# Mutating a nanobody against a deazaflavin-dependent oxidoreductase

The target is a nitroreductase family deazaflavin-dependent oxidoreductase from Actinomycetes.

Target sequence: MRGRARARFLWLIGRTLNRVTIPLARAGRGPWALVRHKGRRTGRTYETPLLAAPVQDGFVVELTYGPDVDWYRNITAAGGCVLVHRGVAHSVDRIDPCPTEAGLAAFGGARATVLRLLRRREFRFLHAV

Starting nanobody, numbered sequentially along the chain: QVQLQESGGGLVQAGGSLRLSCAASGSISSFHPVGWYRQAPGKLRELVAAITTSGNTNYADSVKGRFTISRDNAKNTVYLQMNSLKAEDTAVYYCNAGRFTNEGIEDYWGQGTQVTVSS

All structures and outcomes here are computed predictions, and none is confirmed by experiment.

## 1. Pro33 to Phe

Mutating the binder's Pro33 to Phe, in CDR1, leaves the ranking about the same, so the starting design remains our reference, the best design so far. Proline rests against target Lys38. The mutant cannot be placed reliably, so what the ring touches is unknown.

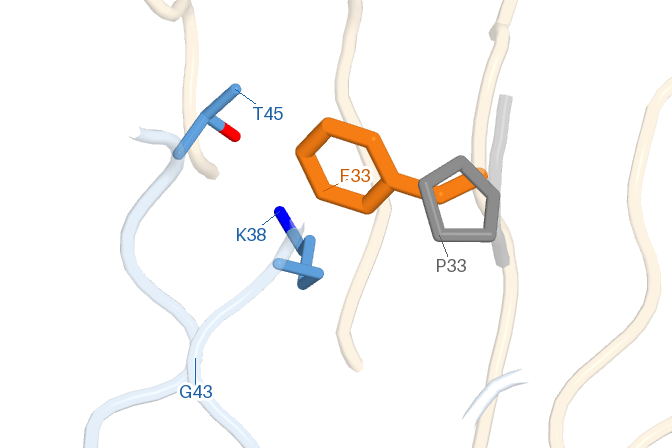
Pro33 to Phe, overlaid on the reference pose near target Lys38, Gly43 and Thr45, with the old side chain gray, the new one orange and the target's residues blue. Each close-up shows one of several predicted models, with close polar atoms joined by dashes; some don't hold up in repeat predictions, and the text doesn't count them.

## 2. Ile105 to Ala

With Ile105 to Ala in CDR3, the nanobody is predicted to bind far more tightly and becomes the reference. Isoleucine packs against target Thr45, which alanine only grazes. Binder Asn96 gains a hydrogen bond to the target's Gly43 backbone, and binder Asp107 meets target Arg44, while binder Asn56 stops packing against target Asp93. Removing bulk may let the neighboring residues settle closer.

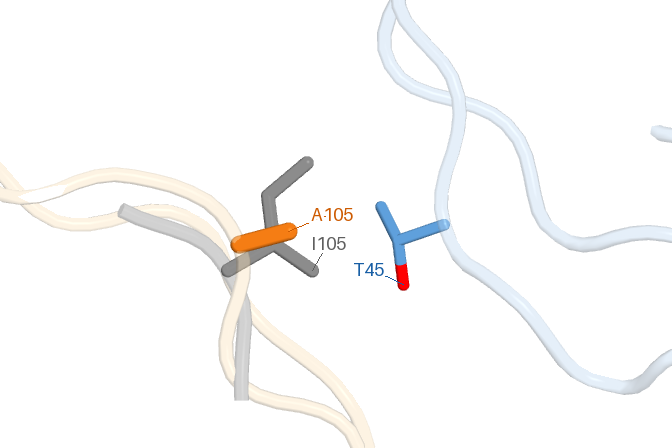
Ile105 to Ala beside target Thr45.

## 3. Arg99 to Thr

Arg99 to Thr, in CDR3, ranks level with the reference and is not kept. Neither side chain makes a lasting contact with the target, which probably explains why losing the charge matters little.

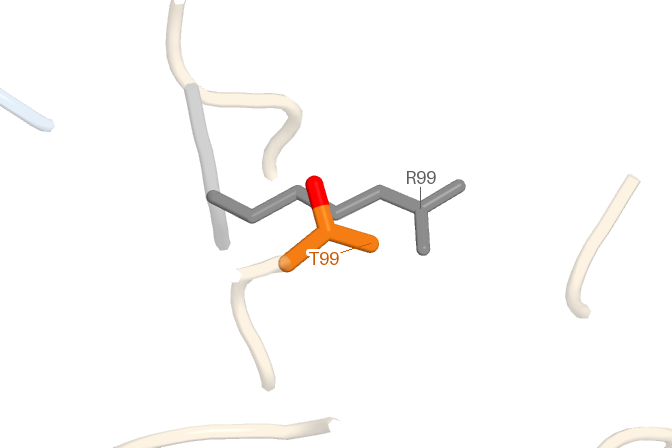
Arg99 to Thr, with no target residue near enough to draw.

## 4. His32 to Val and Phe100 to Tyr

Combining His32 to Val in CDR1 with Phe100 to Tyr in CDR3 ranks worse, and the reference stands. Histidine hydrogen-bonds to the backbone of target Cys81 and Val92; valine's nonpolar side chain cannot, and only brushes that patch. Tyrosine keeps target Thr45 but trades Arg36 and Glu47 for Val82. Either mutation could be responsible.

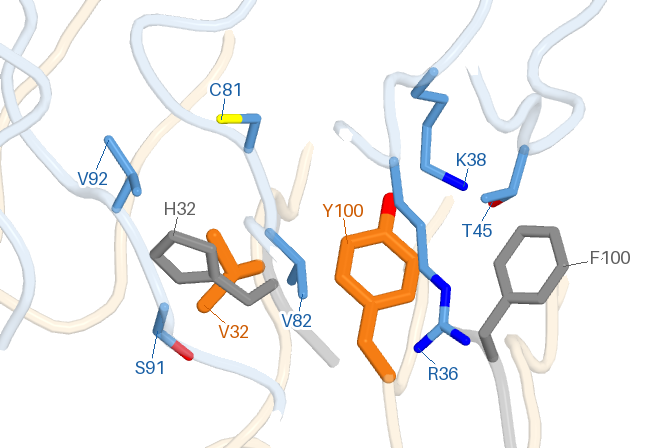
His32 to Val and Phe100 to Tyr, with target residues including Arg36, Thr45, Cys81, Val82 and Val92.

## 5. Pro33 to Phe

Pro33 to Phe, now alongside Ala105, ranks better and is carried forward. The ring packs against target Lys38 and Ala78, which proline hardly reaches in this reference. Binder Asn56 gains a hydrogen bond and packing with target Asp93, although binder His32 loses its bonds to the target backbone. The same mutation is neutral with Ile105 present, so its benefit appears to depend on how the rest of the binder sits.

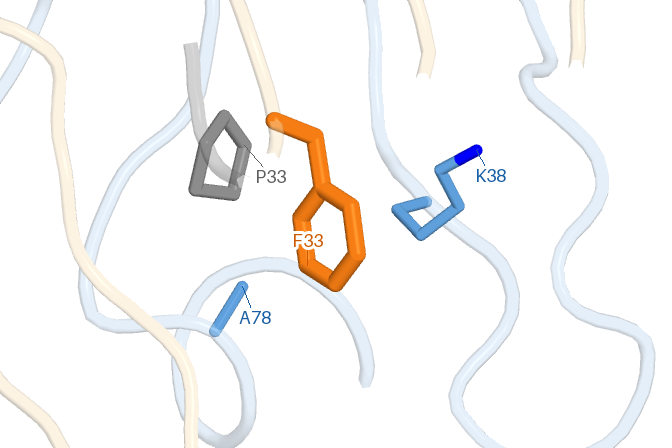
Pro33 to Phe beside target Lys38 and Ala78.

## 6. Asn58 to Gly and Asn96 to Asp

The mutant carrying Asn58 to Gly in CDR2 and Asn96 to Asp in CDR3 is predicted to bind far more weakly and is dropped. In the reference, Asn58 hydrogen-bonds to the backbone of target Thr76 and Ala77, and Asn96 to target Lys38 and the Gly43 backbone. The mutant has no dependable placement. Both mutations remove an amide that can donate hydrogen bonds, but their effects cannot be separated.

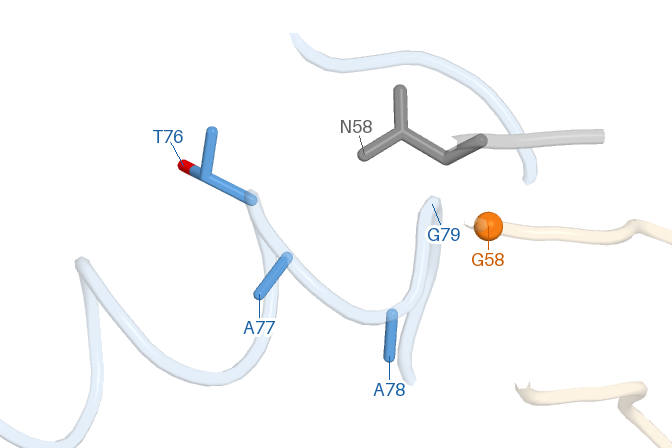
Asn58 to Gly beside target Thr76, Ala77, Ala78 and Gly79.

## 7. Thr52 to Leu and Ser54 to Thr

Together, Thr52 to Leu and Ser54 to Thr in CDR2 rank better, and both enter the reference. Beforehand, both positions engage target Asp93, Thr52 by packing and Ser54 by a hydrogen bond. Now Leu52 lies against target Gly80, and Thr54 against target Asp93 and Val129. Broader nonpolar contact may outweigh the lost bond, though neither mutation can be credited alone.

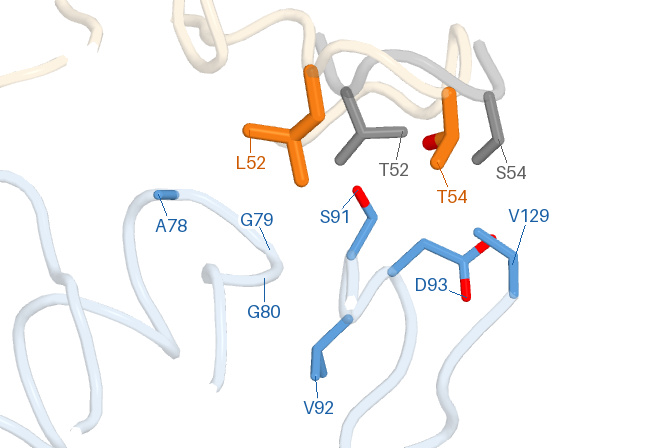
Thr52 to Leu and Ser54 to Thr, with target residues including Gly80, Asp93 and Val129.

## 8. Asn96 to Thr

Changing Asn96 to Thr ranks far worse, so asparagine stays. Threonine still hydrogen-bonds to target Lys38 but loses both the backbone bond and the packing at target Gly43. Its shorter, branched side chain seems unable to bridge the two partners, suggesting that a bond to the lysine alone is not enough.

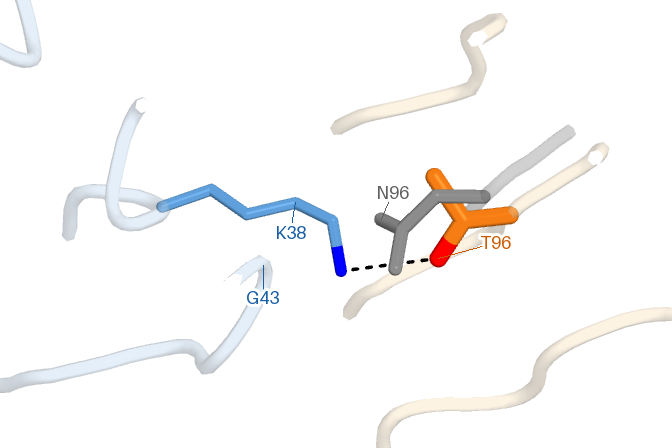
Asn96 to Thr beside target Lys38 and Gly43.

## 9. Asn96 to Lys

Asn96 to Lys is predicted to bind far more weakly and is set aside. No reliable binding arrangement emerges. A long, positive side chain probably fits poorly where asparagine links target Lys38 and Gly43, and may be repelled by that lysine.

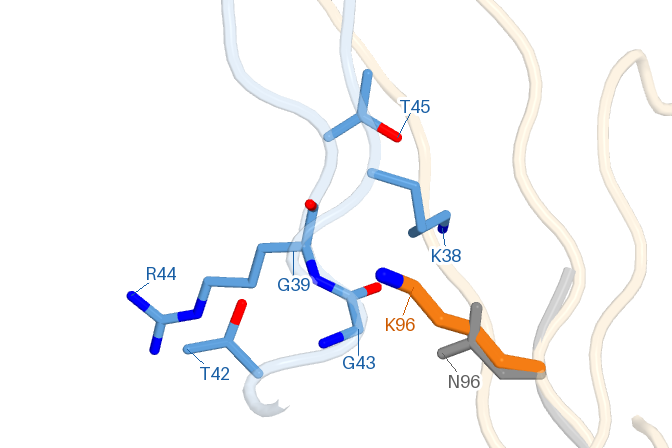
Asn96 to Lys, overlaid on the reference pose near target Lys38, Gly43 and Arg44.

## 10. Asn58 to Asp

Asn58 to Asp, in CDR2, ranks far worse and is not adopted. The mutant's position on the target is uncertain, so the explanation rests on the old contacts. Aspartate has nearly asparagine's shape but lacks its hydrogen-bond donor, and would probably present a negative charge to the backbone carbonyls of target Thr76 and Ala77.

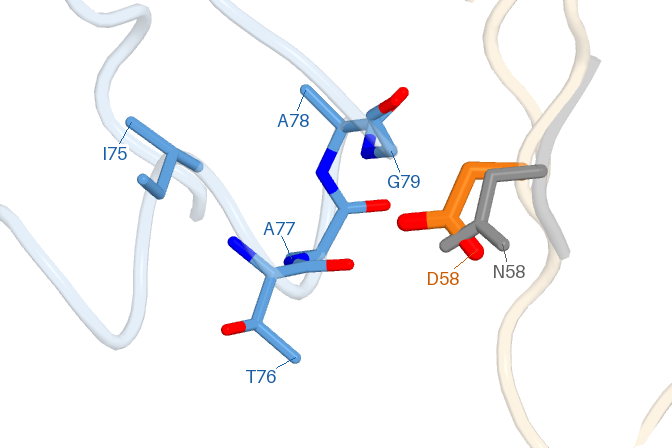
Asn58 to Asp, overlaid on the reference pose near target Thr76, Ala77 and Ala78.

## 11. Asn56 to Leu and Asn58 to Glu

With Asn56 to Leu and Asn58 to Glu in CDR2, predicted binding is far weaker, and the reference holds. Asn56 normally hydrogen-bonds to the target backbone at Asp93, and Asn58 at Thr76 and Ala77. Neither replacement side chain can donate such a bond, and the mutant has no trustworthy placement. Mutant 10 suggests that an acid at position 58 could suffice, leaving the effect of Leu56 unknown.

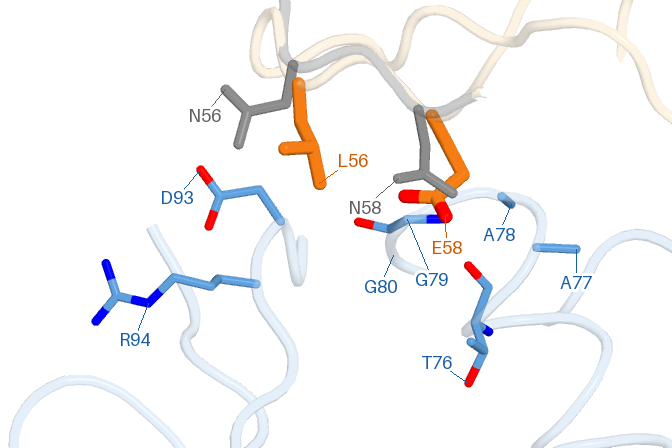
Asn56 to Leu and Asn58 to Glu, overlaid on the reference pose near target Thr76, Ala77 and Asp93.

## 12. Thr54 to Ile

Thr54 to Ile makes little difference to the ranking, and threonine is retained. Both branched side chains lie against target Asp93 and Val129, so the hydroxyl appears dispensable. Binder Asn56 loses its backbone bond to target Asp93, and binder Ala50 its contact with target Ala78, without evident net cost.

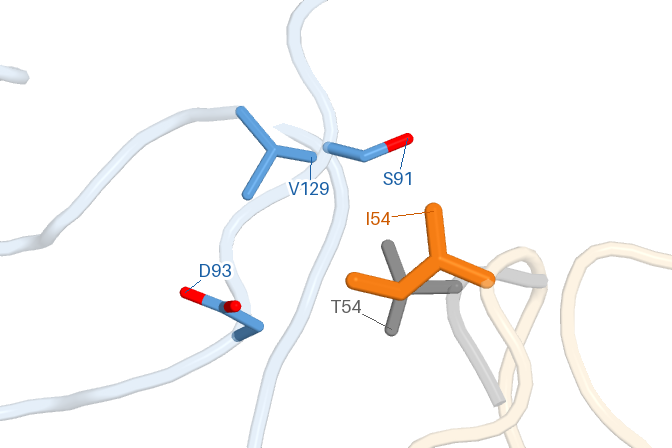
Thr54 to Ile beside target Ser91, Asp93 and Val129.

## 13. Thr53 to Ser and Glu103 to Tyr

Pairing Thr53 to Ser in CDR2 with Glu103 to Tyr in CDR3 leaves predicted binding essentially unchanged, and neither is kept. Neither original residue contacts the target consistently. Ser53 just skims target Ser91 and Tyr103 finds no regular partner, so both positions seem peripheral.

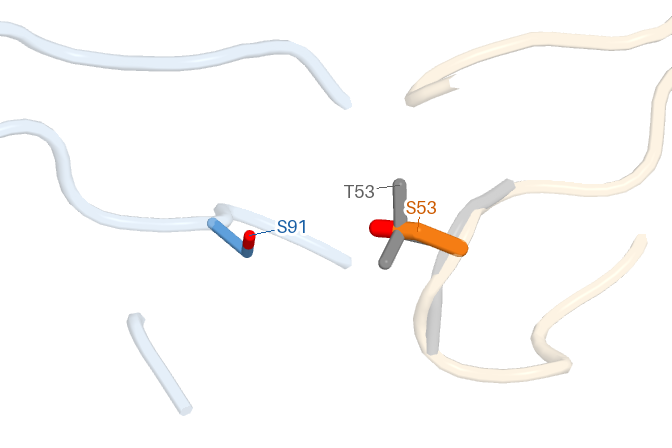
Thr53 to Ser beside target Ser91.

## 14. Phe100 to Ser

Phe100 to Ser, in CDR3, ranks about the same, leaving the reference in place. The ring's packing against target Arg36, Thr45 and Glu47 gives way to a serine contact with target Val82. Meanwhile, the backbone of binder Thr101 gains a hydrogen bond to target Arg36, and binder Thr54 gains one to target Asp93. These may compensate, showing why a well-packed ring need not be essential.

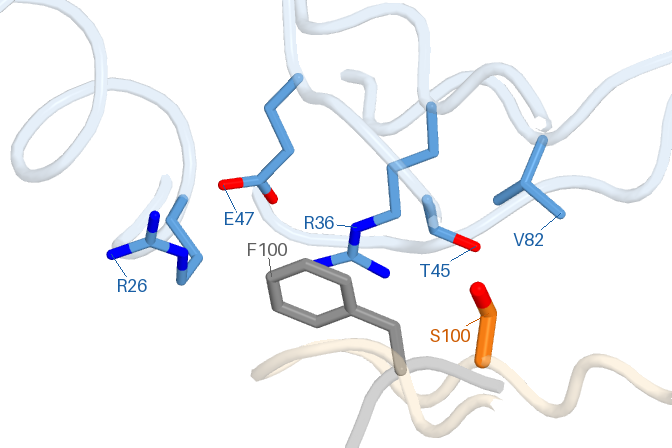
Phe100 to Ser, with target residues including Arg36, Thr45, Glu47 and Val82.

## 15. Phe33 to Trp

The Phe33 to Trp mutant ranks far worse and is discarded. Phenylalanine fits against target Lys38 and Ala78, whereas the tryptophan mutant cannot be positioned with confidence. The larger double ring may exceed the available space.

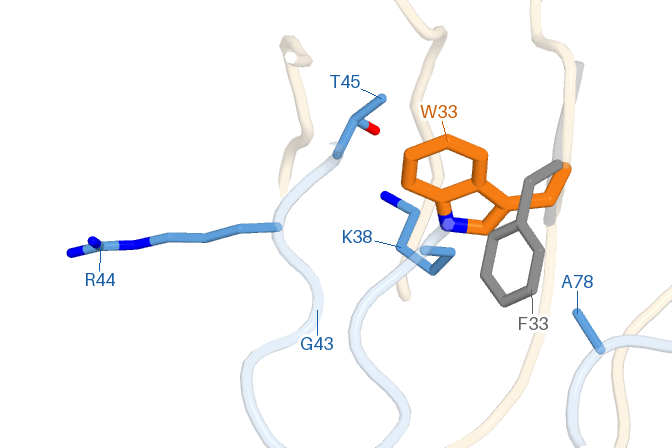
Phe33 to Trp, overlaid on the reference pose near target Lys38, Thr45 and Ala78.

## 16. Phe33 to Pro

Reverting Phe33 to Pro gives a nanobody predicted to bind more weakly, so phenylalanine stays. Proline keeps target Lys38 but loses Ala78, and binder Asp107 stops packing against target Thr45. Binder His32 recovers its backbone bonds to target Cys81 and Val92, yet, as in mutant 5, the ring appears to be worth more.

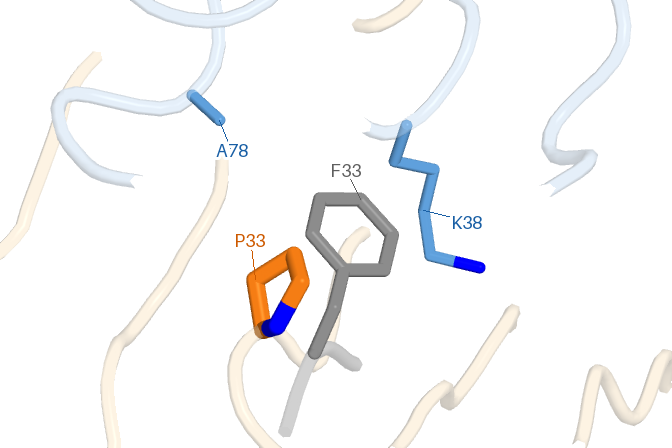
Phe33 to Pro beside target Lys38 and Ala78.

## 17. Leu52 to Ser and Phe100 to Tyr

Leu52 to Ser in CDR2, with Phe100 to Tyr in CDR3, ranks far worse and is not carried forward. In the reference, leucine covers target Gly80, and phenylalanine meets target Arg36, Thr45 and Glu47. The mutant's contacts cannot be established. Tyr100 also appears in mutant 4 but is never tested alone, so the cause remains open.

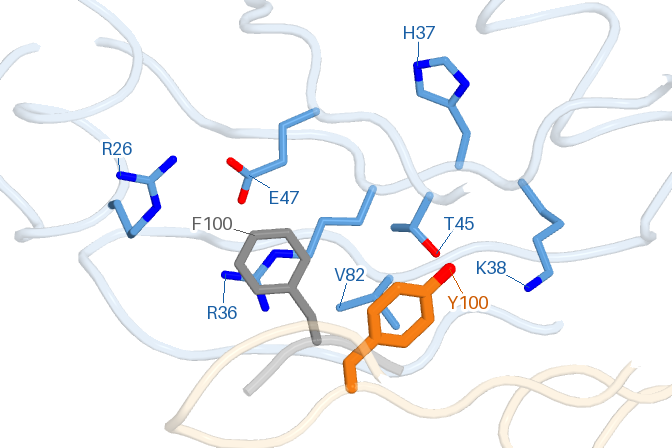
Phe100 to Tyr, with target residues including Arg36, Thr45, Glu47 and Val82.

## The resulting design

The best design overall is mutant 7, which carries Pro33 to Phe, Thr52 to Leu, Ser54 to Thr and Ile105 to Ala. It ranks far better than the start, and its interface is predicted with confidence.

Final sequence: QVQLQESGGGLVQAGGSLRLSCAASGSISSFHFVGWYRQAPGKLRELVAAILTTGNTNYADSVKGRFTISRDNAKNTVYLQMNSLKAEDTAVYYCNAGRFTNEGAEDYWGQGTQVTVSS

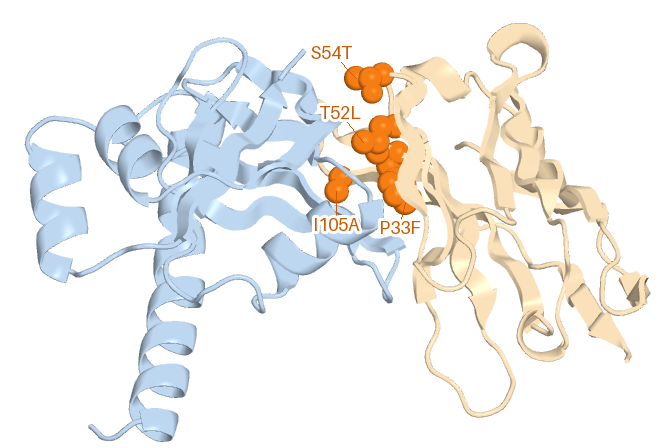
The whole final complex, with the target pale blue, the binder pale orange and the side chains that differ from the start as orange spheres.

## What this target wants from a binder

The predictions favor asparagine at binder positions 58 and 96, where neutral amides bond to the target backbone: Asn58 at Thr76 and Ala77, and Asn96 at Gly43 while also reaching target Lys38. Binder Asp107 forms a salt bridge with that lysine, and the binder's framework residues Tyr37, Leu44, Arg45, Leu47 and Trp109 engage the target from Gly39 to Gly43, although no mutant tests these six positions.

For packing, the predictions favor a small alanine at binder position 105 and, with it, phenylalanine at 33 against target Lys38 and Ala78. They also favor binder Leu52 paired with a branched threonine or isoleucine at 54. Binder positions 53, 99 and 103 tolerate the mutations tried, and position 100 accepts serine.

They disfavor an acid at binder position 58, threonine or lysine at 96, and tryptophan at 33. Val32, Ser52, Leu56, Gly58, Glu58, Asp96 and Tyr100 appear only in double mutants of the binder that rank worse, so each calls for caution while its individual effect remains unknown.